# Designing a minibinder against a DUF488 domain-containing protein

The target is a DUF488 domain-containing protein from Thermodesulfobacteriota.

Target sequence: MSIENSFFSSKAPKERKVCIAKWHRNWSGPRAERFAPSDPNAVDWKAAYRKELESRFPTPSSLRLYLQEIEKRTPDPILCCFELNPEECHRRVLAAFIKENINLDVPEWNGRRHDGQFSLLP

The starting design is a helical minibinder of 92 residues.

Starting sequence: MKNLSKKEQKKILKEVLDEAEKKVKKMKDNKYPHRDEVYEIFYDLQEEKDEEIVDYAEERLSAYIDSQRPIGNFEEFQEKILKEIRKLKKQL

The two are predicted to dock like this:
């Protein structure tokens, strides 16, 4: 099983992208709703999201089953939210949760956002 | 993306930023995180404009966007984003 994180506008393959944001009004692709925060607007949203994941996935088996459901629909899924900086996004909290519970690395998708030609602008 | 001169790239970037500014001005205080709403604007612009230049504009603003709370004082957030867009336009 290969699973990665990214942001919606990245160059990652569109067919692998899976939405983990609670709201993305223009997203027509697959969603992993149980990975979306229920209240992304909470003041302590990272801590709240971590507790939410623990409640939704109380055992390693429950987390594995959900990941298998996601992969059935979207092989080698790339879990996406909006923020370009993963440290400001719930996807980094999710990656840590997955690593801690089932020892699976969820790296940021390693691709270029720009193809290099645009680097000529200030 | 086509082989564009620096002058052409700057012109298109200004057009992208002008359109982004219009859309941010029309933003309304809804239940969506303010940060996500700005990113939705850039996501839509990728379909309307040169994708690579839109991505550049988004990247240049992303450090600022990501530093904001997901939701907060809407008018303050909106004005700060507009100010950053205008600042980037002045650098052209």
């Amino acid at each position: 099983m290969s699973i990665e994180n990214s942001f919606f506008s990245s160059k990652a393959p569109k067919e692998r992208k899976v939405c983990i944001a609670k709201w993305h009004r223009n997203w027509s692709g697959p969603r992993a709703e149980r990975f979306a925060p229920s209240d992304p607007n909470a003041v302590d949203w990272k801590a709240a999201y971590r507790k939410e994941l623990e409640s939704r996935f109380p055992t390693p088996s429950s987390l594995r089953l959900y990941l298998q459901e996601i992969e059935k629909r979207t092989p080698d899924p790339i879990l996406c939210c909006f923020e370009l900086n993963p440290e400001e996004c719930h996807r980094r909290v999710l990656a840590a949760f997955i690593k801690e519970n089932i020892n699976l690395d969820v790296p940021e998708w390693n691709g270029r956002r720009h193809d290099g030609q645009f680097s000529l602008l200030p | 993306m086509k082989n564009l001169s620096k002058k052409e790239q700057k012109k298109i970037l200004k057009e992208v930023l002008d359109e982004a500014e219009k859309k941010v001005k029309k933003m309304k205080d809804n239940k969506y995180p303010h940060r996500d709403e700005v990113y939705e604007i850039f996501y839509d612009l990728q379909e309307e404009k040169d994708e690579e230049i839109v991505d550049y504009a988004e990247e240049r603003l992303s450090a600022y966007i990501d530093s904001q709370r997901p939701i907060g004082n809407f008018e303050e957030f909106q004005e700060k984003i507009l100010k950053e867009i205008r600042k980037l336009k002045k650098q052209l």

The site on the target consists mostly of loops. It includes Phe8, Ser9 and Lys11 near the N-terminus, the stretches Trp23 to Trp27, Pro40 to Trp45 and Phe82 to His90, and a C-terminal tail running from Arg113 to Pro122.

Every structure and every effect on binding described here is computed, not measured. Each candidate applies a few swaps to the current lead, the best design up to that point, and is compared with it. Because the swaps arrive together, their individual roles can only be inferred.

## Glu37Asp/Glu58Leu/Glu59Asp

With Glu37Asp/Glu58Leu/Glu59Asp, the binder is expected to bind less tightly. In helix 3, Glu58 hydrogen-bonds to the target's Ser9 and forms a salt bridge with its Arg113. Leucine can do neither and keeps only the contact with Leu84. The shorter Asp59 loses the hydrogen bond to the target's His114, while Asp37, in helix 2, still pairs with Arg25. The polar losses from helix 3 are the likeliest cost, and the starting design remains the current lead.

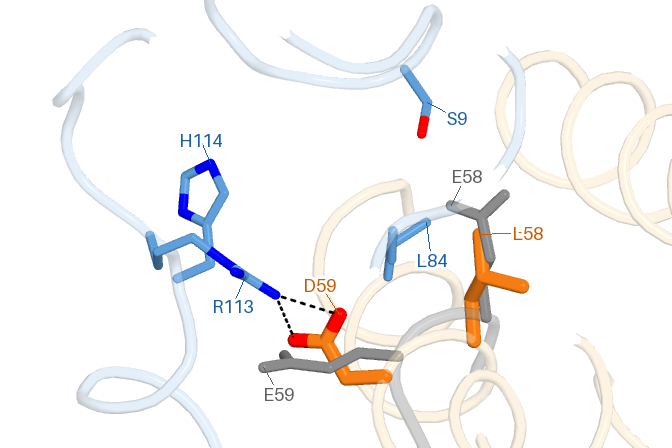
Glu58Leu and Glu59Asp beside the target's Ser9, Leu84, Arg113 and His114, with old side chains gray, new ones orange and target residues blue. Dashes in these pictures mark polar contacts in a single prediction; the text goes by what most predictions agree on, which may be fewer bonds.

## Arg35Glu/Ile71Val

Arg35Glu/Ile71Val makes predicted binding much weaker, and the binder can no longer be placed reliably on the target. Arg35, in helix 2, forms a salt bridge with the target's Glu83 and a hydrogen bond to the backbone of Glu88. Reversing its charge would set acid against acid, a plausible cause, although the loop residue Ile71 is also shortened where it meets the target's Asn41. Neither swap is kept.

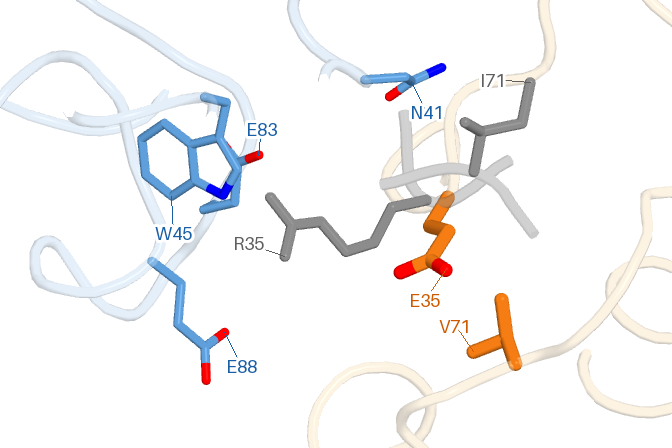
Arg35Glu and Ile71Val with the target's Asn41, Trp45, Glu83 and Glu88.

## Gln9Met/Glu52Asp

Carrying Gln9Met/Glu52Asp, the binder forms a stronger modelled interaction with the target than the current lead does. Gln9, in helix 1, lies against the target's Phe118 and Leu121. Methionine rests against Phe118 and Leu120, and its nonpolar chain should suit these hydrophobic neighbors better. In helix 3, Glu52 sits near the like-charged Asp115 of the target, whereas Asp52 pairs with Lys11 and touches Phe118. Either swap may help, and both carry forward in the new lead.

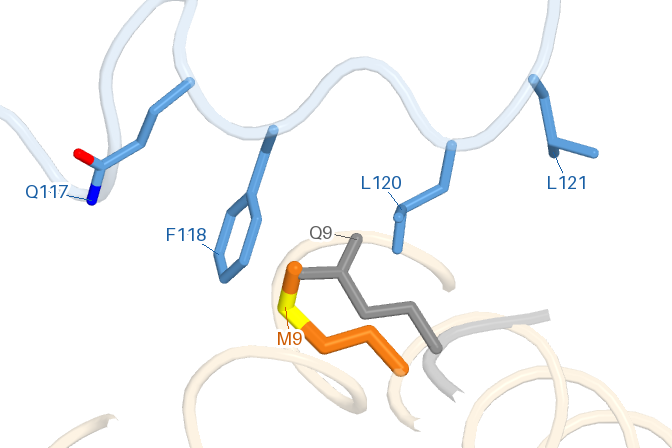
Gln9Met with the target's Gln117, Phe118, Leu120 and Leu121.

## Leu13Ala/Glu37Asp/Glu58Met

The binder with Leu13Ala/Glu37Asp/Glu58Met is a weaker predicted hit than the current lead. Alanine at position 13 of helix 1 scarcely reaches the target's Leu121, which leucine contacts well. Asp37 this time loses the salt bridge to Arg25. Met58 lies against the target's Ser9 but gives up the hydrogen bond there and the contact with Leu84. Each swap removes something, so the loss may be shared, and the lead is unchanged.

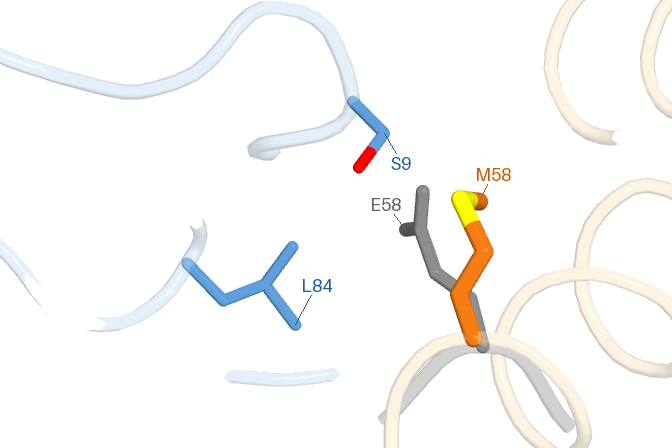
Glu58Met with the target's Ser9 and Leu84.

## Tyr32Met/Gln91Leu

With Tyr32Met/Gln91Leu, the binder is expected to bind more tightly. Tyr32, in the loop before helix 2, contacts the target's Trp23 and Arg25. Methionine keeps Trp23 and exchanges Arg25 for Phe82, settling a flexible nonpolar chain against aromatic rings. In helix 4, Leu91 touches the target's Pro122 as glutamine does, but offers a more hydrophobic surface. Better matching of nonpolar surfaces may explain the gain, and this candidate becomes the current lead.

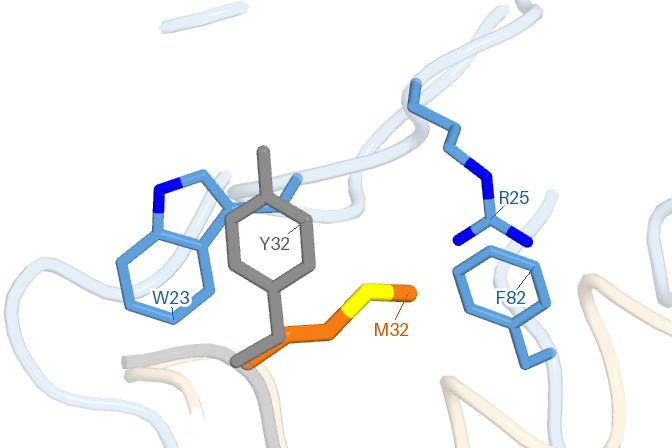
Tyr32Met with the target's Trp23, Arg25 and Phe82.

## Pro33His/Glu37Gln/Tyr56Trp

Pro33His/Glu37Gln/Tyr56Trp weakens computed binding sharply. The loop residue Pro33 fits against the target's Trp23 and Pro40, and histidine leaves both to hydrogen-bond with Asn41. Neutral Gln37 cannot form the salt bridge to Arg25. In helix 3, Tyr56 contacts the target's Phe118, Leu120 and Leu121 and hydrogen-bonds to the backbone of the leucines. Tryptophan retains only a contact with Leu121, so a larger ring is apparently no substitute. All three swaps are dropped.

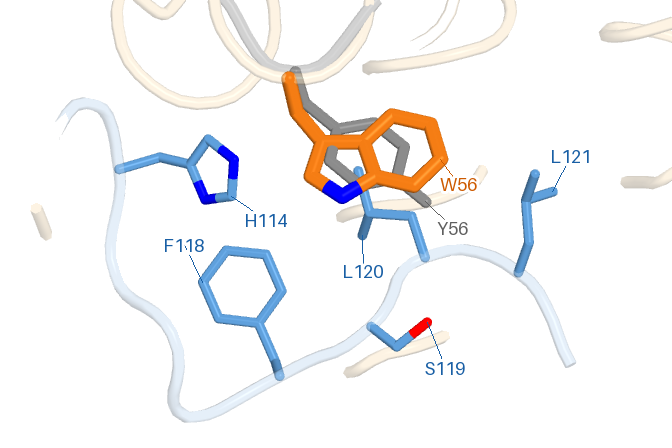
Tyr56Trp with the target's His114, Phe118, Ser119, Leu120 and Leu121.

## Asp44Glu/Glu58Ile

Carrying Asp44Glu/Glu58Ile, the binder is predicted to interact far more weakly than the current lead. Lengthening Asp44 in helix 2 preserves a salt bridge with the target's Arg25 but loses the hydrogen bond to Asn26. Branched, nonpolar Ile58 only grazes the target's Ser9 and Leu84, and the binder's Glu51 also parts from Lys11. The result suggests that polar groups here need the right reach as well as the right chemistry. The lead stands.

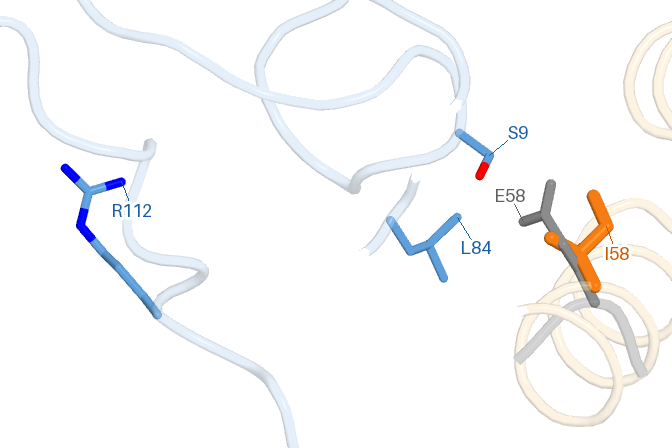
Glu58Ile with the target's Ser9, Leu84 and Arg112.

## Glu37Leu/Glu59Phe

The binder with Glu37Leu/Glu59Phe is a far weaker predicted hit, with no dependable model of the complex. In the lead, Glu37 pairs with the target's Arg25 and Glu59 hydrogen-bonds to its His114. Hydrophobic side chains can supply neither interaction, which may account for the result, but their actual contacts are unknown. Both glutamates stay.

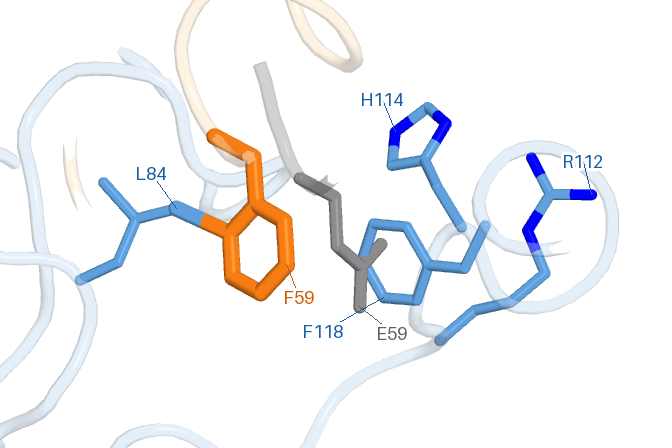
Glu59Phe with the target's Leu84, Arg112, His114 and Phe118.

## Pro33Glu/Asp52Glu

With Pro33Glu/Asp52Glu, the binder is expected to bind less tightly. Glu33 abandons the target's Trp23 and Pro40 and brings a negative charge close to its Glu83. The neighboring binder residue Lys31 also loses contact with Trp23 and Asn41. Glu52 keeps the salt bridge to the target's Lys11 but no longer touches Phe118. Position 33 looks the more disruptive change, though the pair cannot be separated, and neither is kept.

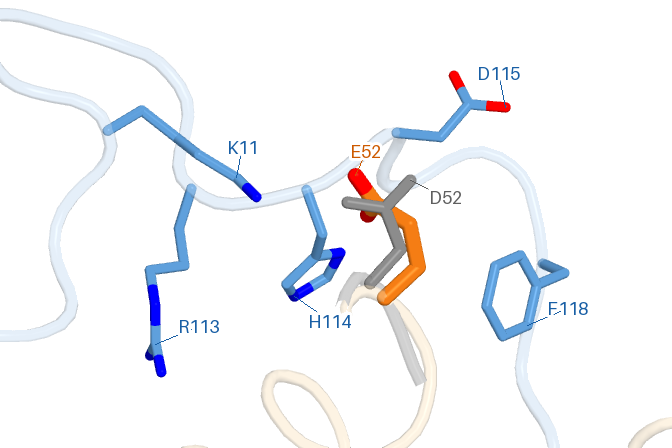
Asp52Glu with the target's Lys11, Arg113, His114, Asp115 and Phe118.

## Gln46Ser/Asp52Met

Gln46Ser/Asp52Met greatly weakens predicted binding and leaves the binder's placement uncertain. Gln46, in helix 2, hydrogen-bonds to the backbone of the target's Ser9, a distance serine may be too short to span. Methionine at position 52 removes the charge that pairs with Lys11. Both swaps thus threaten the same N-terminal stretch of the target, and the lead is retained.

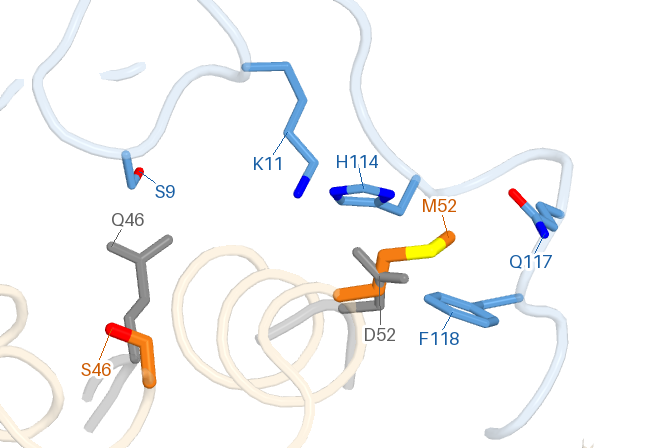
Asp52Met and Gln46Ser with the target's Ser9, Lys11, His114, Gln117 and Phe118.

## Lys6Met/Glu37Asp

Carrying Lys6Met/Glu37Asp, the binder forms a much weaker computed interaction, and no trustworthy arrangement of the two proteins emerges. Lys6, in helix 1, lies along the target's Leu120 and hydrogen-bonds to the backbone of Ser119. Methionine has a similar shape but lacks the amino group. Asp37, for its part, reaches Arg25 in only some of the earlier models. Either change could be responsible, and both are discarded.

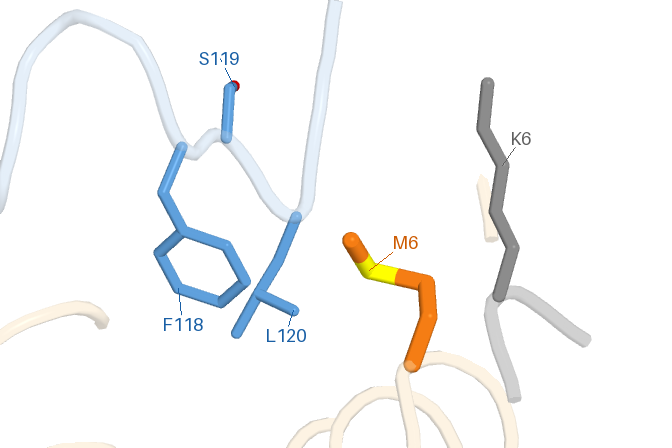
Lys6Met with the target's Phe118, Ser119 and Leu120.

## Met1Ile/Pro33Thr/Glu40Asp

The binder with Met1Ile/Pro33Thr/Glu40Asp is predicted to be a much weaker hit than the current lead. Position 1 has no lasting contact with either side chain. Thr33 keeps the target's Trp23 but loses Pro40. Glu40, in helix 2, lies against the target's His24, Arg25 and Phe82 and hydrogen-bonds to His24 and the Arg25 backbone. Aspartate keeps the His24 bond and the Phe82 contact but loses Arg25, probably for lack of length. The lead does not change.

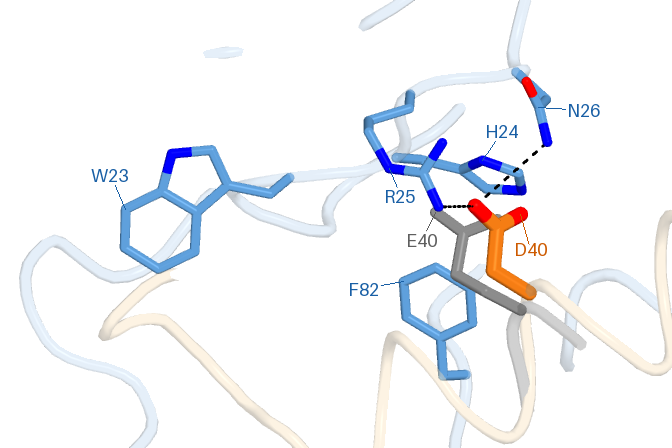
Glu40Asp with the target's Trp23, His24, Arg25, Asn26 and Phe82.

## Pro33Ile/Leu91Phe

With Pro33Ile/Leu91Phe, binding is expected to be less tight. The swapped residues' own contacts do not explain this, since Ile33 still meets the target's Trp23 and Pro40, and Phe91 adds Leu121 to Pro122. Nearby, however, the binder's Lys31 loses Trp23 and Asn41, and its Met32 loses Phe82. Proline's rigid ring may hold this loop in a shape that serves its neighbors. The candidate is set aside.

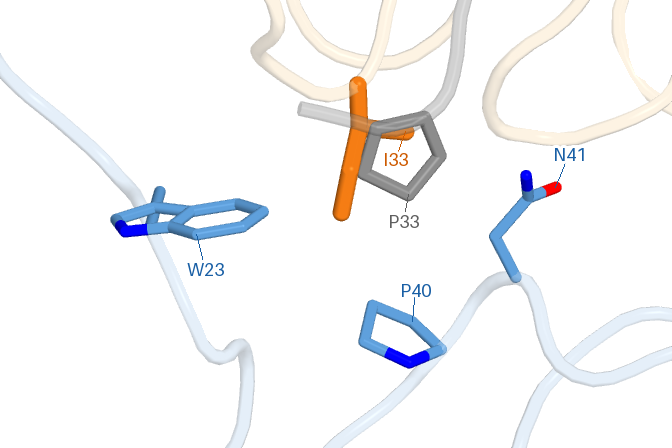
Pro33Ile with the target's Trp23, Pro40 and Asn41.

## Tyr43Phe/Tyr56Asn

Tyr43Phe/Tyr56Asn makes modelled binding far weaker. In helix 2, Phe43 keeps tyrosine's contacts with the target's Phe8 and His24 and adds Trp27. Asn56, by contrast, replaces all of tyrosine's interactions with the target's tail by a hydrogen bond to the Phe118 backbone, and the binder's Lys6 loses the tail too. Together with the tryptophan result, this suggests that position 56 needs tyrosine's combination of ring and hydroxyl. Both tyrosines remain.

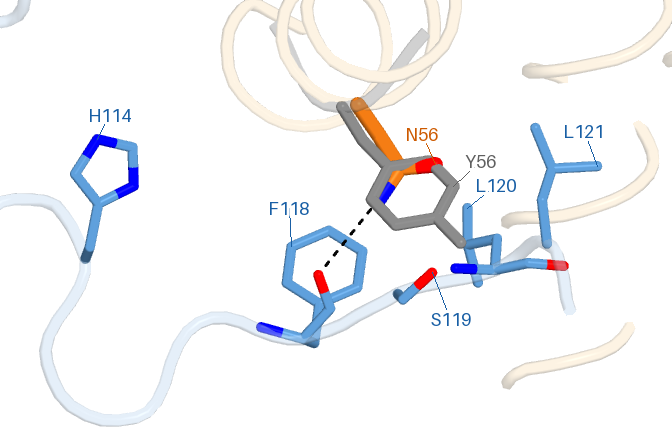
Tyr56Asn with the target's His114, Phe118, Ser119, Leu120 and Leu121.

## Asn30Ser/Asp36Tyr/Pro70Tyr

Carrying Asn30Ser/Asp36Tyr/Pro70Tyr, the binder is predicted to interact more strongly than the current lead. Asp36, in helix 2, touches the target's Phe82 but sits near the like-charged Glu83. Tyrosine removes that repulsion, hydrogen-bonds to Glu83 and extends its contact to Pro40. In the loops, position 70 moves from the target's Trp45 to Val43, and Ser30 only brushes Arg25.

The binder's Arg35 and Arg69 gain hydrogen bonds to Asn41 and the Pro40 backbone, respectively, while its Lys31 loses Trp23 and Asn41, so those Lys31 contacts appear dispensable. Tyr36 offers the clearest chemical explanation, though it is never tested alone. All three swaps enter the new lead.

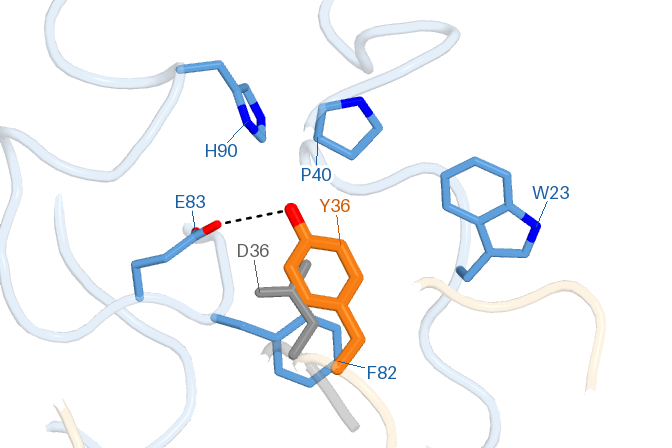
Asp36Tyr with the target's Trp23, Pro40, Phe82, Glu83 and His90.

## Met32Tyr/Arg35Phe

The binder with Met32Tyr/Arg35Phe is a weaker computed hit than the current lead. Tyr32 returns to the target's Arg25 at the expense of Phe82. Phe35 still touches the target's Glu83 but cannot make arginine's salt bridge or its hydrogen bond to Asn41, and the binder's Tyr36 also loses Glu83. As with Arg35Glu, the outcome is consistent with a need for positive charge here. The lead holds.

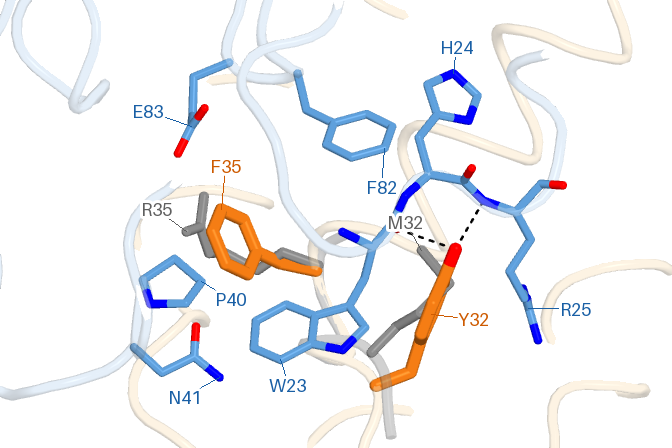
Met32Tyr and Arg35Phe with the target's Trp23, His24, Arg25, Pro40, Asn41, Phe82 and Glu83.

## Ser62Ile/Asp66Tyr

With Ser62Ile/Asp66Tyr, the binder is expected to bind much less tightly. Both helix 3 positions keep their target partners, Leu84 and Glu88 respectively, and Tyr66 even removes a like-charge pairing, so the local contacts give no explanation. Elsewhere, the binder's Pro33 and Tyr36 lose Pro40, and its Arg35 no longer lies against Glu83. The added bulk may shift the binder as a whole. Neither swap is adopted.

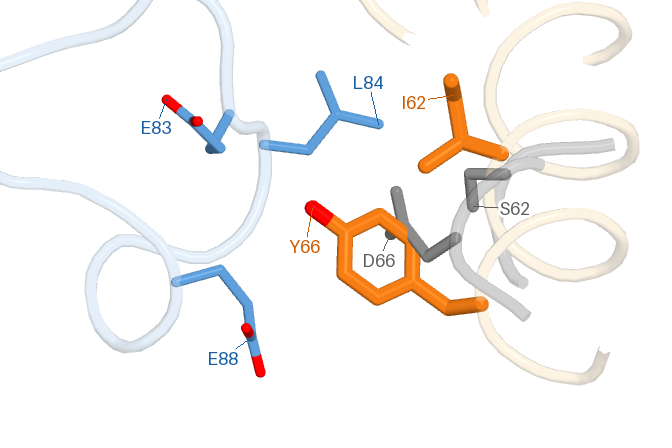
Asp66Tyr and Ser62Ile with the target's Glu83, Leu84 and Glu88, the old binder overlaid on the new pose.

## Glu37Asp/Glu58Pro

Glu37Asp/Glu58Pro makes predicted binding much weaker. Asp37 keeps the salt bridge to the target's Arg25, but Pro58 loses Ser9 and Arg113 and hardly meets Leu84. Proline also lacks the backbone NH that a helix needs, and distortion of helix 3 could explain why the binder's distant Lys6, Leu13 and Pro33 lose contacts. The lead stays as it is.

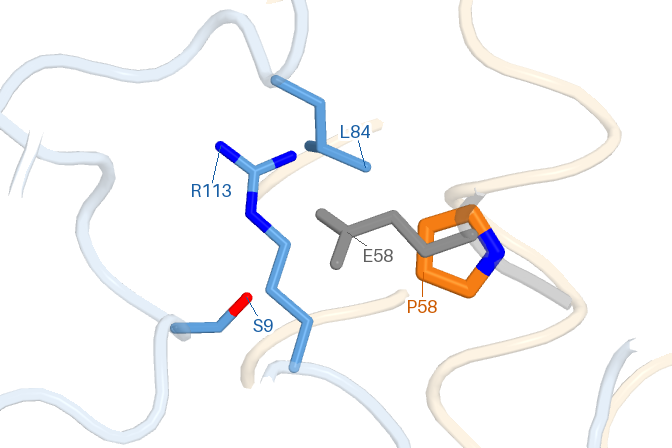
Glu58Pro with the target's Ser9, Leu84 and Arg113.

## What this target wants from a binder

The best design overall carries Gln9Met/Asn30Ser/Tyr32Met/Asp36Tyr/Glu52Asp/Pro70Tyr/Gln91Leu. It is predicted to bind far better than the starting design, and its interface is modelled with confidence.

Final sequence: MKNLSKKEMKKILKEVLDEAEKKVKKMKDSKMPHRYEVYEIFYDLQEEKDEDIVDYAEERLSAYIDSQRYIGNFEEFQEKILKEIRKLKKLL

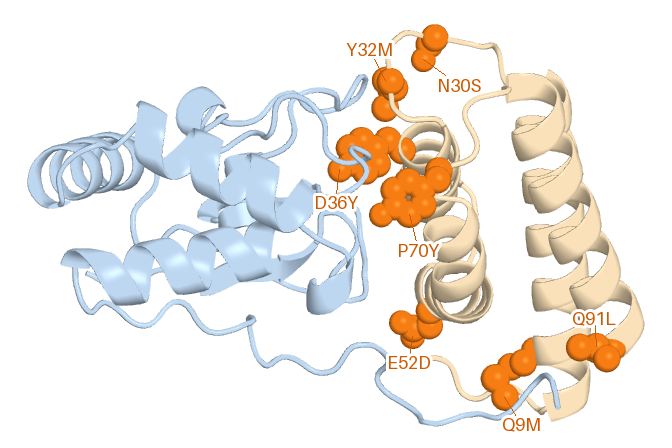
The whole final complex, with the target pale blue, the binder pale orange and side chains that differ from the start as orange spheres.

The predictions favor nonpolar side chains where the target displays rings and leucines. The binder's Met9, Leu13 and Tyr56 cover the tail from Phe118 to Leu121, with Tyr56 and Lys6 also bonding to its backbone. Binder residues Met32, Pro33 and Tyr36 cover the patch formed by the target's Trp23, Pro40 and Phe82. Facing the target's Glu83, the favored arrangement is a positive Arg35 beside a hydrogen-bonding Tyr36.

Elsewhere the models favor acids of the right length. In helix 2, Glu37, Glu40 and Asp44 engage the target's His24 to Asn26. In helix 3, Asp52 pairs with the target's Lys11, Glu58 with Ser9 and Arg113, and Glu59 with His114. Helix 2's Gln46 adds a bond to the Ser9 backbone.

With the caution that every swap is tested in company, the predictions argue against replacing these acids with hydrophobic residues, shortening the glutamates at 37, 40 and 59, or placing negative charge near the target's Glu83. They also disfavor replacing the binder's Pro33 or Tyr56, enlarging positions 62 and 66 together, and putting proline within helix 3.